Biochemist: What surface does this nanobody cover on the DUF6968 domain-containing protein from Leptospira?

Target: MIEKQFKLGTVIAERELFFQSKNKKQKIIVKIGKPKYLQKPDDCWYCPIQITGIGSQKIRAVYGVDSMQSLQLAIKMIIIDLSHFQKTQPGKLTWLGQERKVISKIFLVSNATL

Starting nanobody: QVQLQESGGGLVQPGGSLRLSCAASGTDISINAMGWYRQAPGKERELVASIFKLGPTKYAESVEGRFTISRDNVKNTLYLQMNSLKPEDTAMYYCRDINTESWGQGTQVTVSS

Predicted structure:
């Protein structure tokens, strides 16, 4: 099996979260790297991401047609991964000391808050 | 190891349609960036269409509106629906897994009257 190794590169955003289970408090760090261009023939972009504290800790690439889309999709992938972890593990995901049941609300802003 | 097997090429008249398939093994196309590429004699291999994990697609200008890339995650198969075919679409068409940098062996598409 051939697996490509990605580098996170320059970190352009990160967030600290905690997962509170019955017996311990587990730190989760979300990092987003600067989108990188893949030259022809692929002619697309990817945004490296890493979530530490849960899962494999592997740096993954989120592909898109341009740097903006790769970044937007990277944020969506982080939401998906954290939401899946929250649903499948006993405990509470917290940010800024408060339980966050709807993960998208801590990564995306709604029209009501603008 | 990663194996990509294209099929569905052939001879077709201008204005006709073909659907290409790429059966994948050793890789999960539902989570990888995938693409169709083509190479005509004497020309460099060029991107035709790509599809990304969360659904976005990209097309070469010369095929936009005529070709559609899609995938069936259950069958682990990538497709290219080619409509309104033109003689300039004549080429060997290749499937690629962008994440693993893997290529299929290609399937020939020939558009002639």
């Amino acid at each position: 099996m051939i697996e490509k190794q990605f580098k996170l590169g320059t970190v352009i955003a990160e967030r600290e979260l905690f997962f509170q289970s019955k017996n311990k408090k587990q730190k989760i760090i979300v990092k987003i790297g600067k989108p990188k261009y893949l030259q022809k023939p692929d002619d697309c972009w990817y945004c490296p991401i890493q979530i530490t504290g849960i899962g494999s800790q592997k740096i993954r690439a989120v592909y898109g047609v341009d740097s903006m889309q790769s970044l937007q999709l990277a944020i969506k992938m982080i939401i998906i991964d954290l939401s899946h972890f929250q649903k499948t593990q006993p405990g509470k995901l917290t940010w800024l000391g408060q339980e966050r049941k709807v993960i998208s609300k801590i990564f995306l802003v709604s029209n009501a808050t603008l | 190891q990663v194996q990509l097997q294209e099929s569905g090429g052939g001879l077709v008249q201008p204005g006709g349609s073909l659907r290409l398939s790429c059966a994948a093994s050793g890789t999960d196309i539902s989570i990888n960036a995938m693409g169709w590429y083509r190479q005509a004699p004497g020309k460099e291999r060029e991107l035709v269409a790509s599809i990304f994990k969360l659904g976005p697609t990209k097309y070469a200008e010369s095929v936009e509106g005529r070709f559609t890339i899609s995938r069936d995650n259950v069958k682990n198969t990538l497709y290219l629906q080619m409509n309104s075919l033109k003689p300039e679409d004549t080429a060997m068409y290749y499937c690629r897994d962008i994440n693993t940098e893997s290529w299929g062996q290609g399937t020939q598409v020939t558009v002639s009257s």

Structural biologist: It spans the target's strand residues Y63 and G64, neighboring V65, a helical face bearing L73 and M77, and the acidic pair D42 and D43. Numbering runs sequentially along each chain, without an antibody scheme. Every structure and binding verdict here is computed rather than measured.

Biochemist: Imagine the binder with only F52M+T57M changed. How would its affinity compare?

Structural biologist: Predicted affinity is far lower. In CDR2, F52 lies against the target's C44, Y63, G64 and V65, while T57 only grazes V65. The variant has no reliable pose. Losing the ring is a plausible cause, but the edits aren't separated.

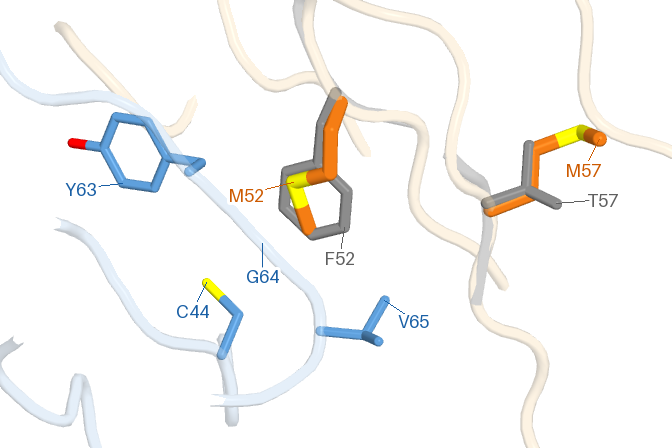
F52M+T57M near target C44, Y63, G64 and V65, with old side chains gray, new ones orange and target residues blue. Here and below, any dashes link polar atoms that lie close in one sampled model; the text follows the consensus of the predictions, so the two can differ.

Biochemist: What's the verdict on F52V+P56Y?

Structural biologist: Strongly unfavorable, as modelled. P56, also in CDR2, normally rests on the target's Q69 and L73, but this variant finds no convincing placement. Valine may be too small to replace F52, though the tyrosine could contribute.

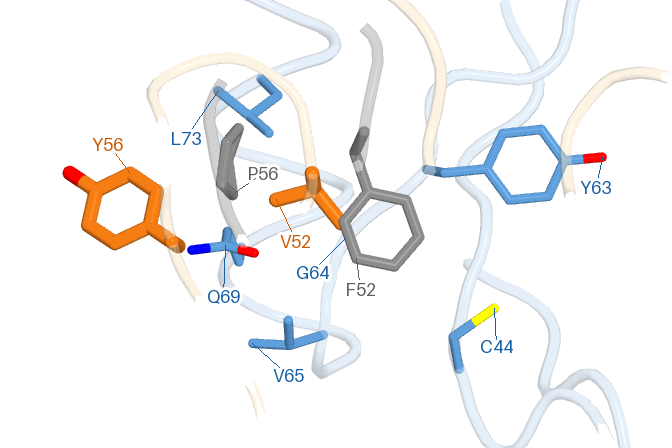
F52V+P56Y near target C44, Y63, V65, Q69 and L73.

Biochemist: How does F52L+T57V compare with the starting design?

Structural biologist: It falls far short in the prediction, again without a dependable pose. These paired edits all remove F52, which suggests that greasy side chains cannot simply replace its flat ring.

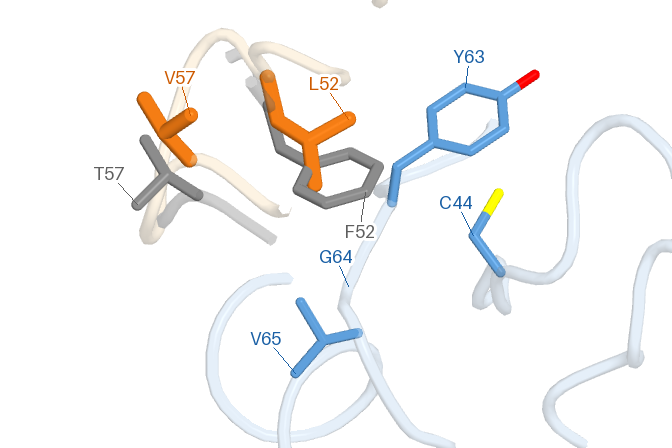
F52L+T57V near target C44, Y63, G64 and V65.

Biochemist: Would you class K58R as affinity-enhancing, reducing or neutral?

Structural biologist: Enhancing, by prediction, and it becomes the current lead. This CDR2 arginine keeps lysine's hydrogen bond to the target's D43 backbone and its contact with V65. The salt bridge to D43 gives way to packing. The broad guanidinium group may fit better, though the contacts don't establish that.

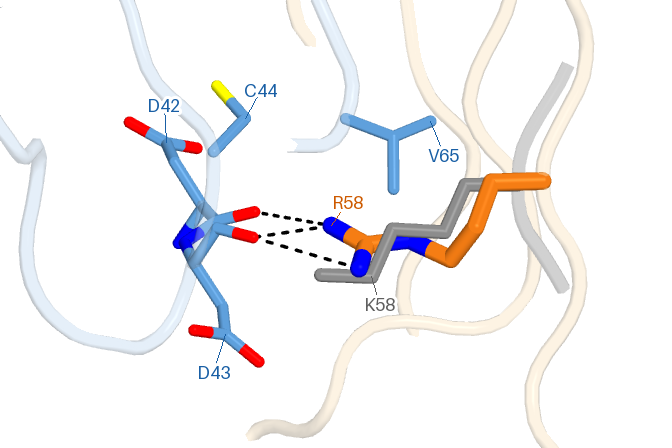
K58R near target D42, D43, C44 and V65.

Biochemist: Does I98D make it bind better?

Structural biologist: No, predicted binding is much worse. I98 in CDR3 nestles against the target's D42 and Y63, and with aspartate the pose becomes uncertain. Placing a carboxylate beside D42 probably adds repulsion while removing nonpolar packing.

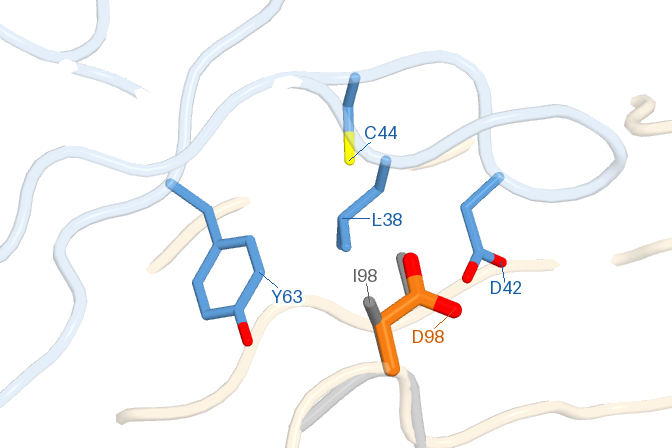
I98D laid onto the earlier design's pose, near target L38, D42, C44 and Y63.

Biochemist: Suppose the current lead differs only by E101Q. What happens to affinity?

Structural biologist: It is predicted to fall. E101 in CDR3 forms a salt bridge with the target's K4, which neutral glutamine hardly reaches. That alone doesn't prove the charge is required.

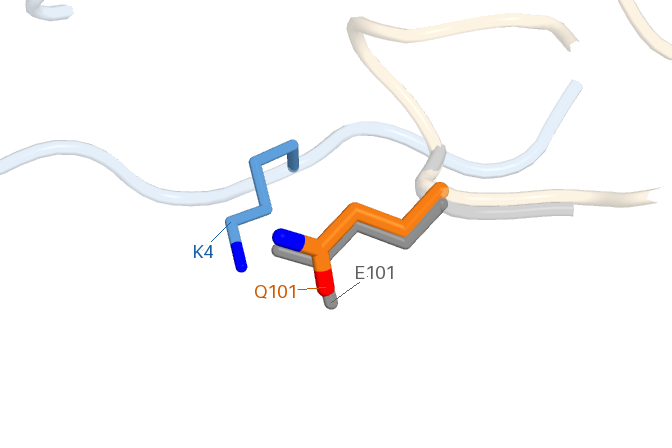
E101Q near target K4.

Biochemist: What's the call on I31T+P56Y?

Structural biologist: Favorable, with stronger predicted binding, so both edits enter the current lead. Neither residue at CDR1 position 31 touches the target steadily. Y56 meets Q69 and L73 as proline did, perhaps with more surface. Meanwhile the binder's K53 gains target V62, and its L54 loses M77. Neither edit can take sole credit.

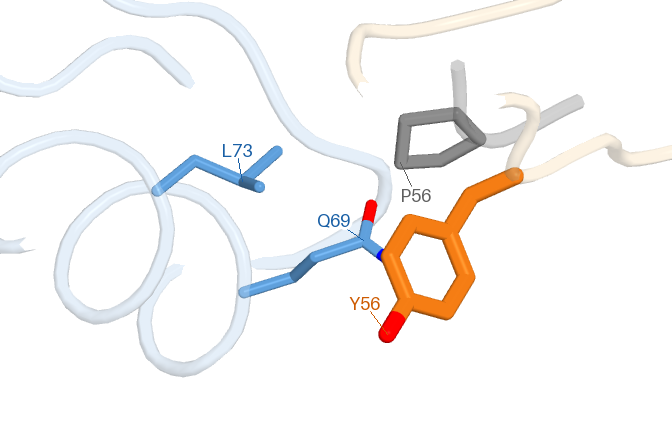
P56Y near target Q69 and L73.

Biochemist: How does R96T measure up?

Structural biologist: Its predicted affinity is far below the current lead's. R96 in CDR3 lies along the target's D42 and forms a salt bridge with it. Short, neutral threonine can't offer that pairing, which may be why no trustworthy pose emerges.

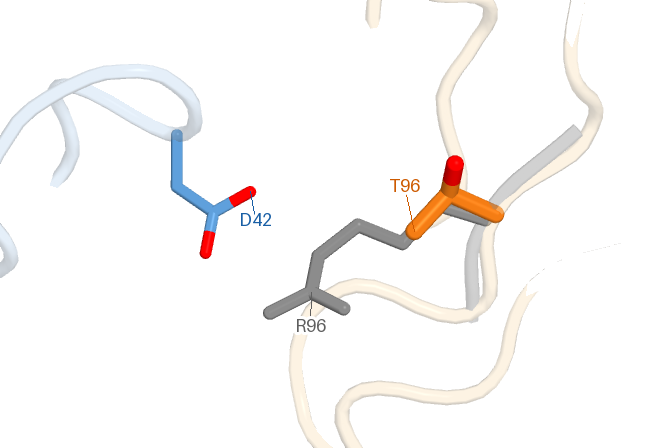
R96T laid onto the earlier design's pose, near target D42.

Biochemist: How would you classify R58M?

Structural biologist: As sharply affinity-reducing in the model. Methionine retains contact with the target's V65 but loses the hydrogen bond to the D43 backbone. Lysine and arginine both supply it, so a long, positive donor seems important.

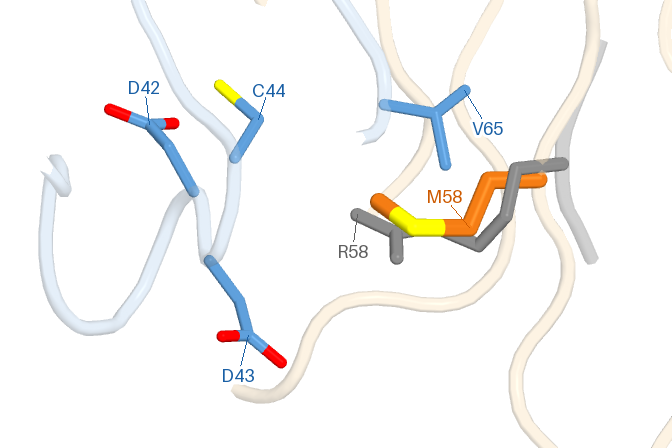
R58M near target D42, D43, C44 and V65.

Biochemist: Does F52Y+N99D improve binding?

Structural biologist: No, it is predicted to bind worse. Y52 keeps the target's Y63, G64 and V65 but loses C44. In CDR3, D99 touches Y63 as asparagine did, and the binder's R58 gains packing against D43. The added hydroxyl or the negative charge near an acidic patch could be responsible.

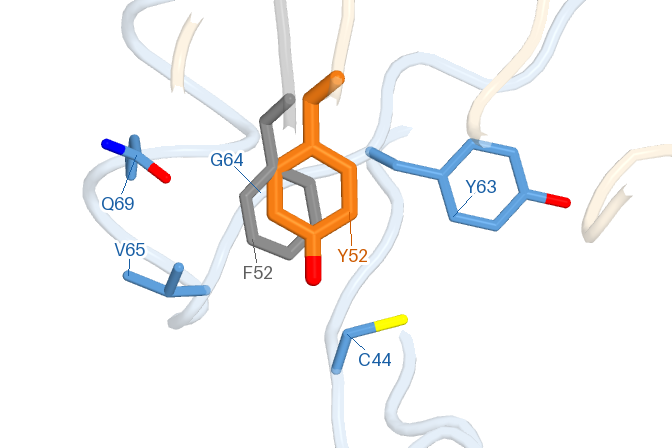
F52Y near target C44, Y63, G64, V65 and Q69.

Biochemist: If L54I is the only difference, how does affinity compare?

Structural biologist: It is computed to be much lower. Both isomers touch the target's L73 from CDR2. The binder's Y56 picks up V65, while its K53 loses V62. Branching nearer the backbone may shift the loop, but the contacts don't explain so large a drop.

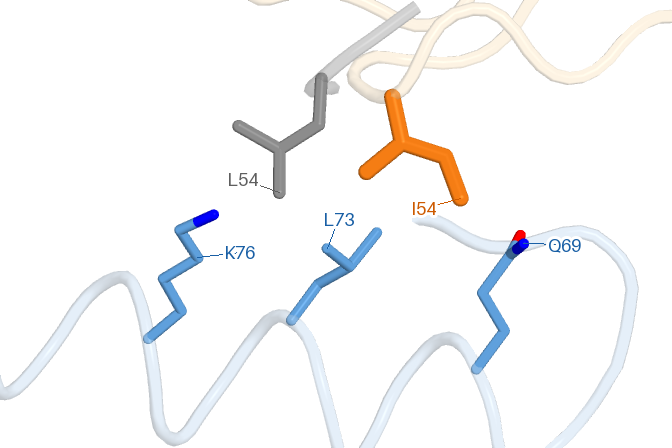
L54I near target Q69, L73 and K76.

Biochemist: What's the verdict on I98M?

Structural biologist: Much weaker binding is expected. Methionine keeps the target's Y63 and adds a backbone hydrogen bond to it, yet loses D42. The binder's K53 also loses V62, and Y56 loses Q69. The longer chain may disturb how the whole nanobody sits.

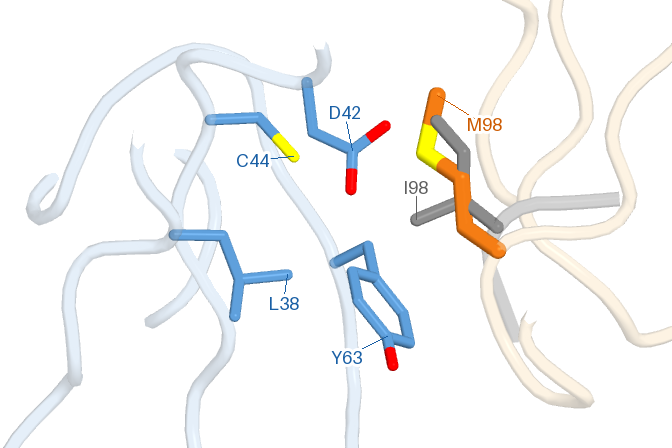
I98M near target L38, D42, C44 and Y63.

Biochemist: How does K53L stand against the current lead?

Structural biologist: It outperforms it in the prediction and takes its place. This CDR2 lysine touched the target's V62 and M77. Leucine gives up V62 and settles against L73, M77 and I80, while the binder's T31 now reaches M77. That hydrophobic helix face, with positive K76 nearby, probably suits an uncharged, nonpolar side chain.

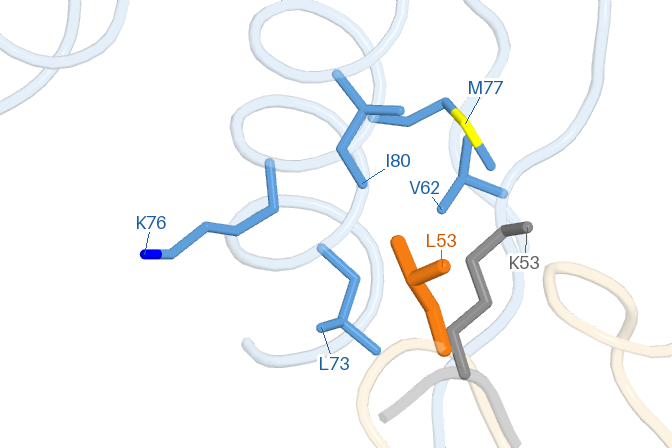
K53L near target V62, L73, K76, M77 and I80.

Biochemist: Is T31Y enhancing, reducing or neutral?

Structural biologist: Neutral, as computed, so T31 stays. Tyrosine keeps the target's M77 and extends to I80, but that extra reach apparently adds little.

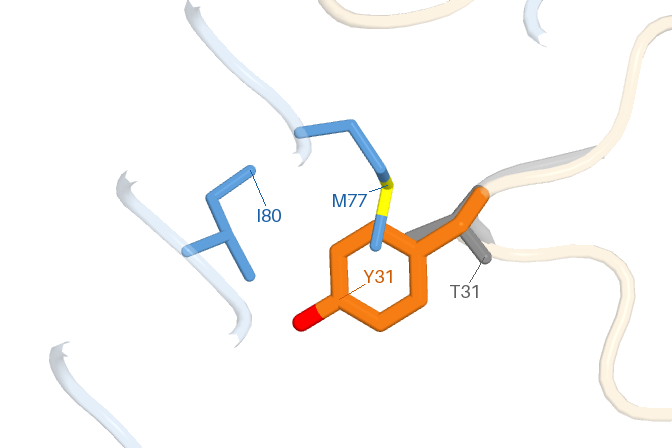
T31Y near target M77 and I80.

Biochemist: Does L54D+I98Y help?

Structural biologist: No, modelled binding drops steeply. D54 keeps the target's L73 but loses K76, and Y98 keeps Y63 but loses D42. The binder's L53 gains K76 and Y56 trades L73 for V65, while F52 loses C44 and framework W103 loses P41. Either a charge against the hydrophobic helix or bulk at 98 could drive this rearrangement.

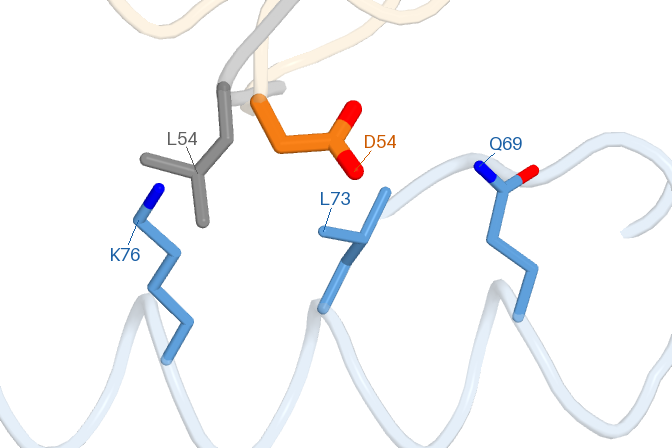
L54D near target Q69, L73 and K76.

Biochemist: Picture the current lead with just I98V. Where is its affinity?

Structural biologist: Roughly unchanged in the prediction, and I98 is retained. Valine preserves contact with the target's D42 and Y63, suggesting that a compact side chain branched near the backbone is enough.

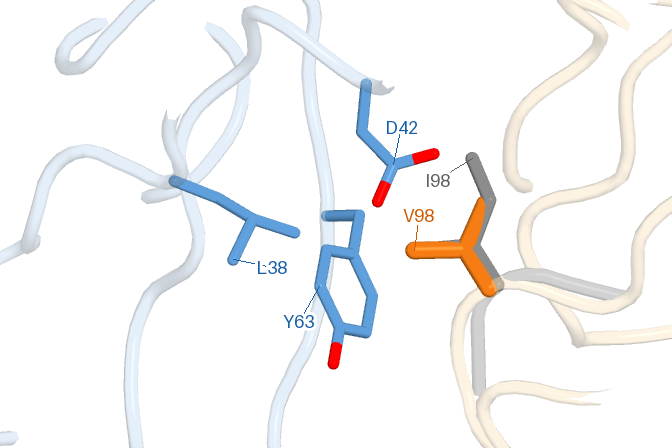
I98V near target L38, D42 and Y63.

Biochemist: What's the call on L53F+Y56P?

Structural biologist: No real change is predicted, so the current lead stands. F53 keeps the target's L73, M77 and I80 and adds K76, while proline still meets Q69 and L73. Both edits may be harmless, or their effects may cancel.

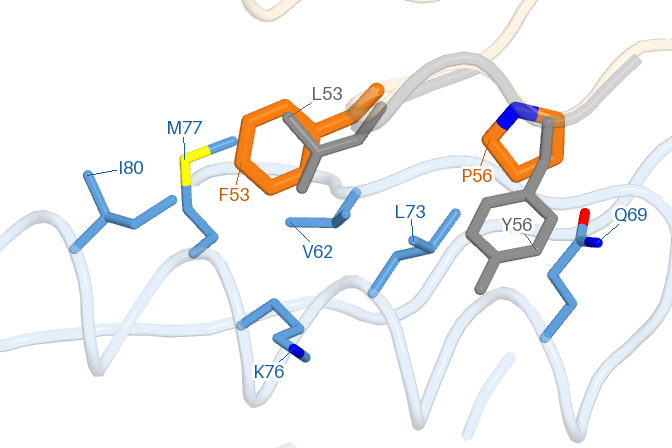
L53F+Y56P near target V62, Q69, L73, K76, M77 and I80.

Biochemist: How does I98K compare?

Structural biologist: It is predicted to fall far short. Lysine keeps the target's D42 and Y63, adding a salt bridge to the former and a backbone hydrogen bond to the latter. The binder's framework Y37 gains a hydrogen bond to the P41 backbone, while L53 loses I80. The new bonds don't account for the decline; perhaps a long, charged chain fits poorly here.

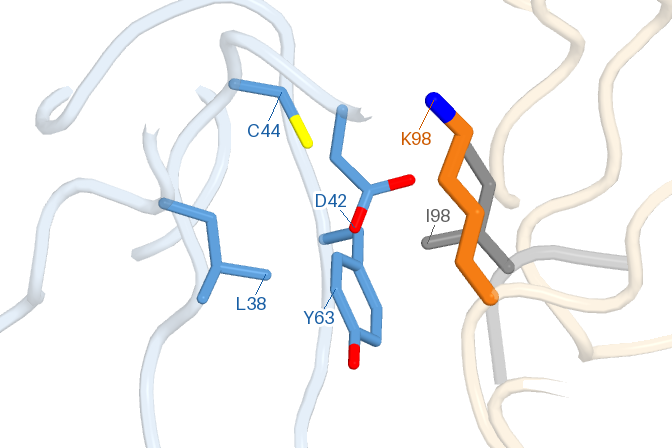
I98K near target L38, D42, C44 and Y63.

Biochemist: How would you classify E101M?

Structural biologist: Neutral in the model, so E101 remains. Methionine loses the salt bridge and only brushes the target's K4 and D42. The bridge therefore seems dispensable, and the contacts leave unexplained why glutamine fared worse.

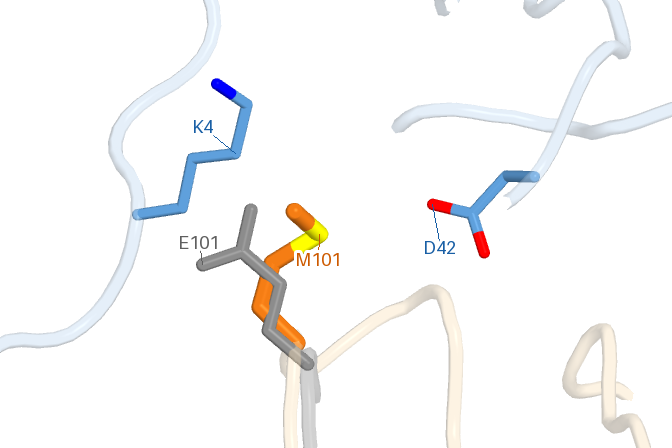
E101M near target K4 and D42.

Biochemist: Which design comes out best overall?

Structural biologist: The one carrying I31T+K53L+P56Y+K58R, with a confidently modelled interface and far stronger predicted binding than the start.

Final nanobody: QVQLQESGGGLVQPGGSLRLSCAASGTDISTNAMGWYRQAPGKERELVASIFLLGYTRYAESVEGRFTISRDNVKNTLYLQMNSLKPEDTAMYYCRDINTESWGQGTQVTVSS

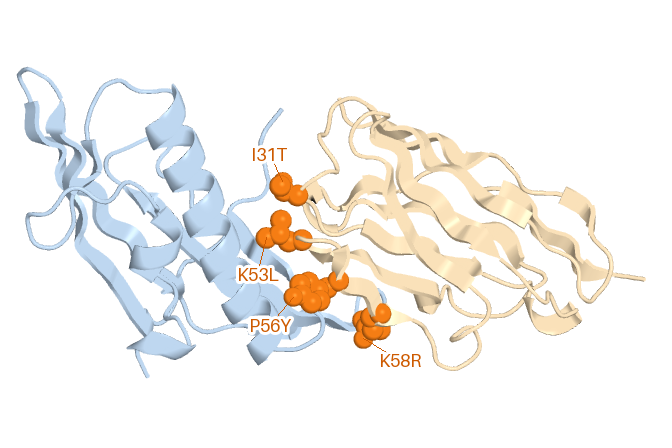
The whole final complex, with the target pale blue, the binder pale orange and side chains that differ from the start as orange spheres.

Biochemist: So what does this target want from a binder?

Structural biologist: On the target's helix, the predictions favor hydrophobic CDR2 side chains: leucine or possibly phenylalanine at 53 against L73, M77 and I80, leucine at 54, and tyrosine at 56, though its individual benefit is unresolved. Over the target's Y63, G64 and V65 they favor phenylalanine at 52, although it was only ever replaced alongside another edit.

At the acidic patch, they favor the binder's R96 paired with D42, R58 donating to the D43 backbone, and compact isoleucine or valine at 98 against D42 and Y63. Binder positions 31 and 101 allow some latitude, though glutamine at 101 is disfavored.

They argue against removing either arginine, substituting even isoleucine for L54, or putting a long or charged side chain at 98, however attractive the extra bonds look.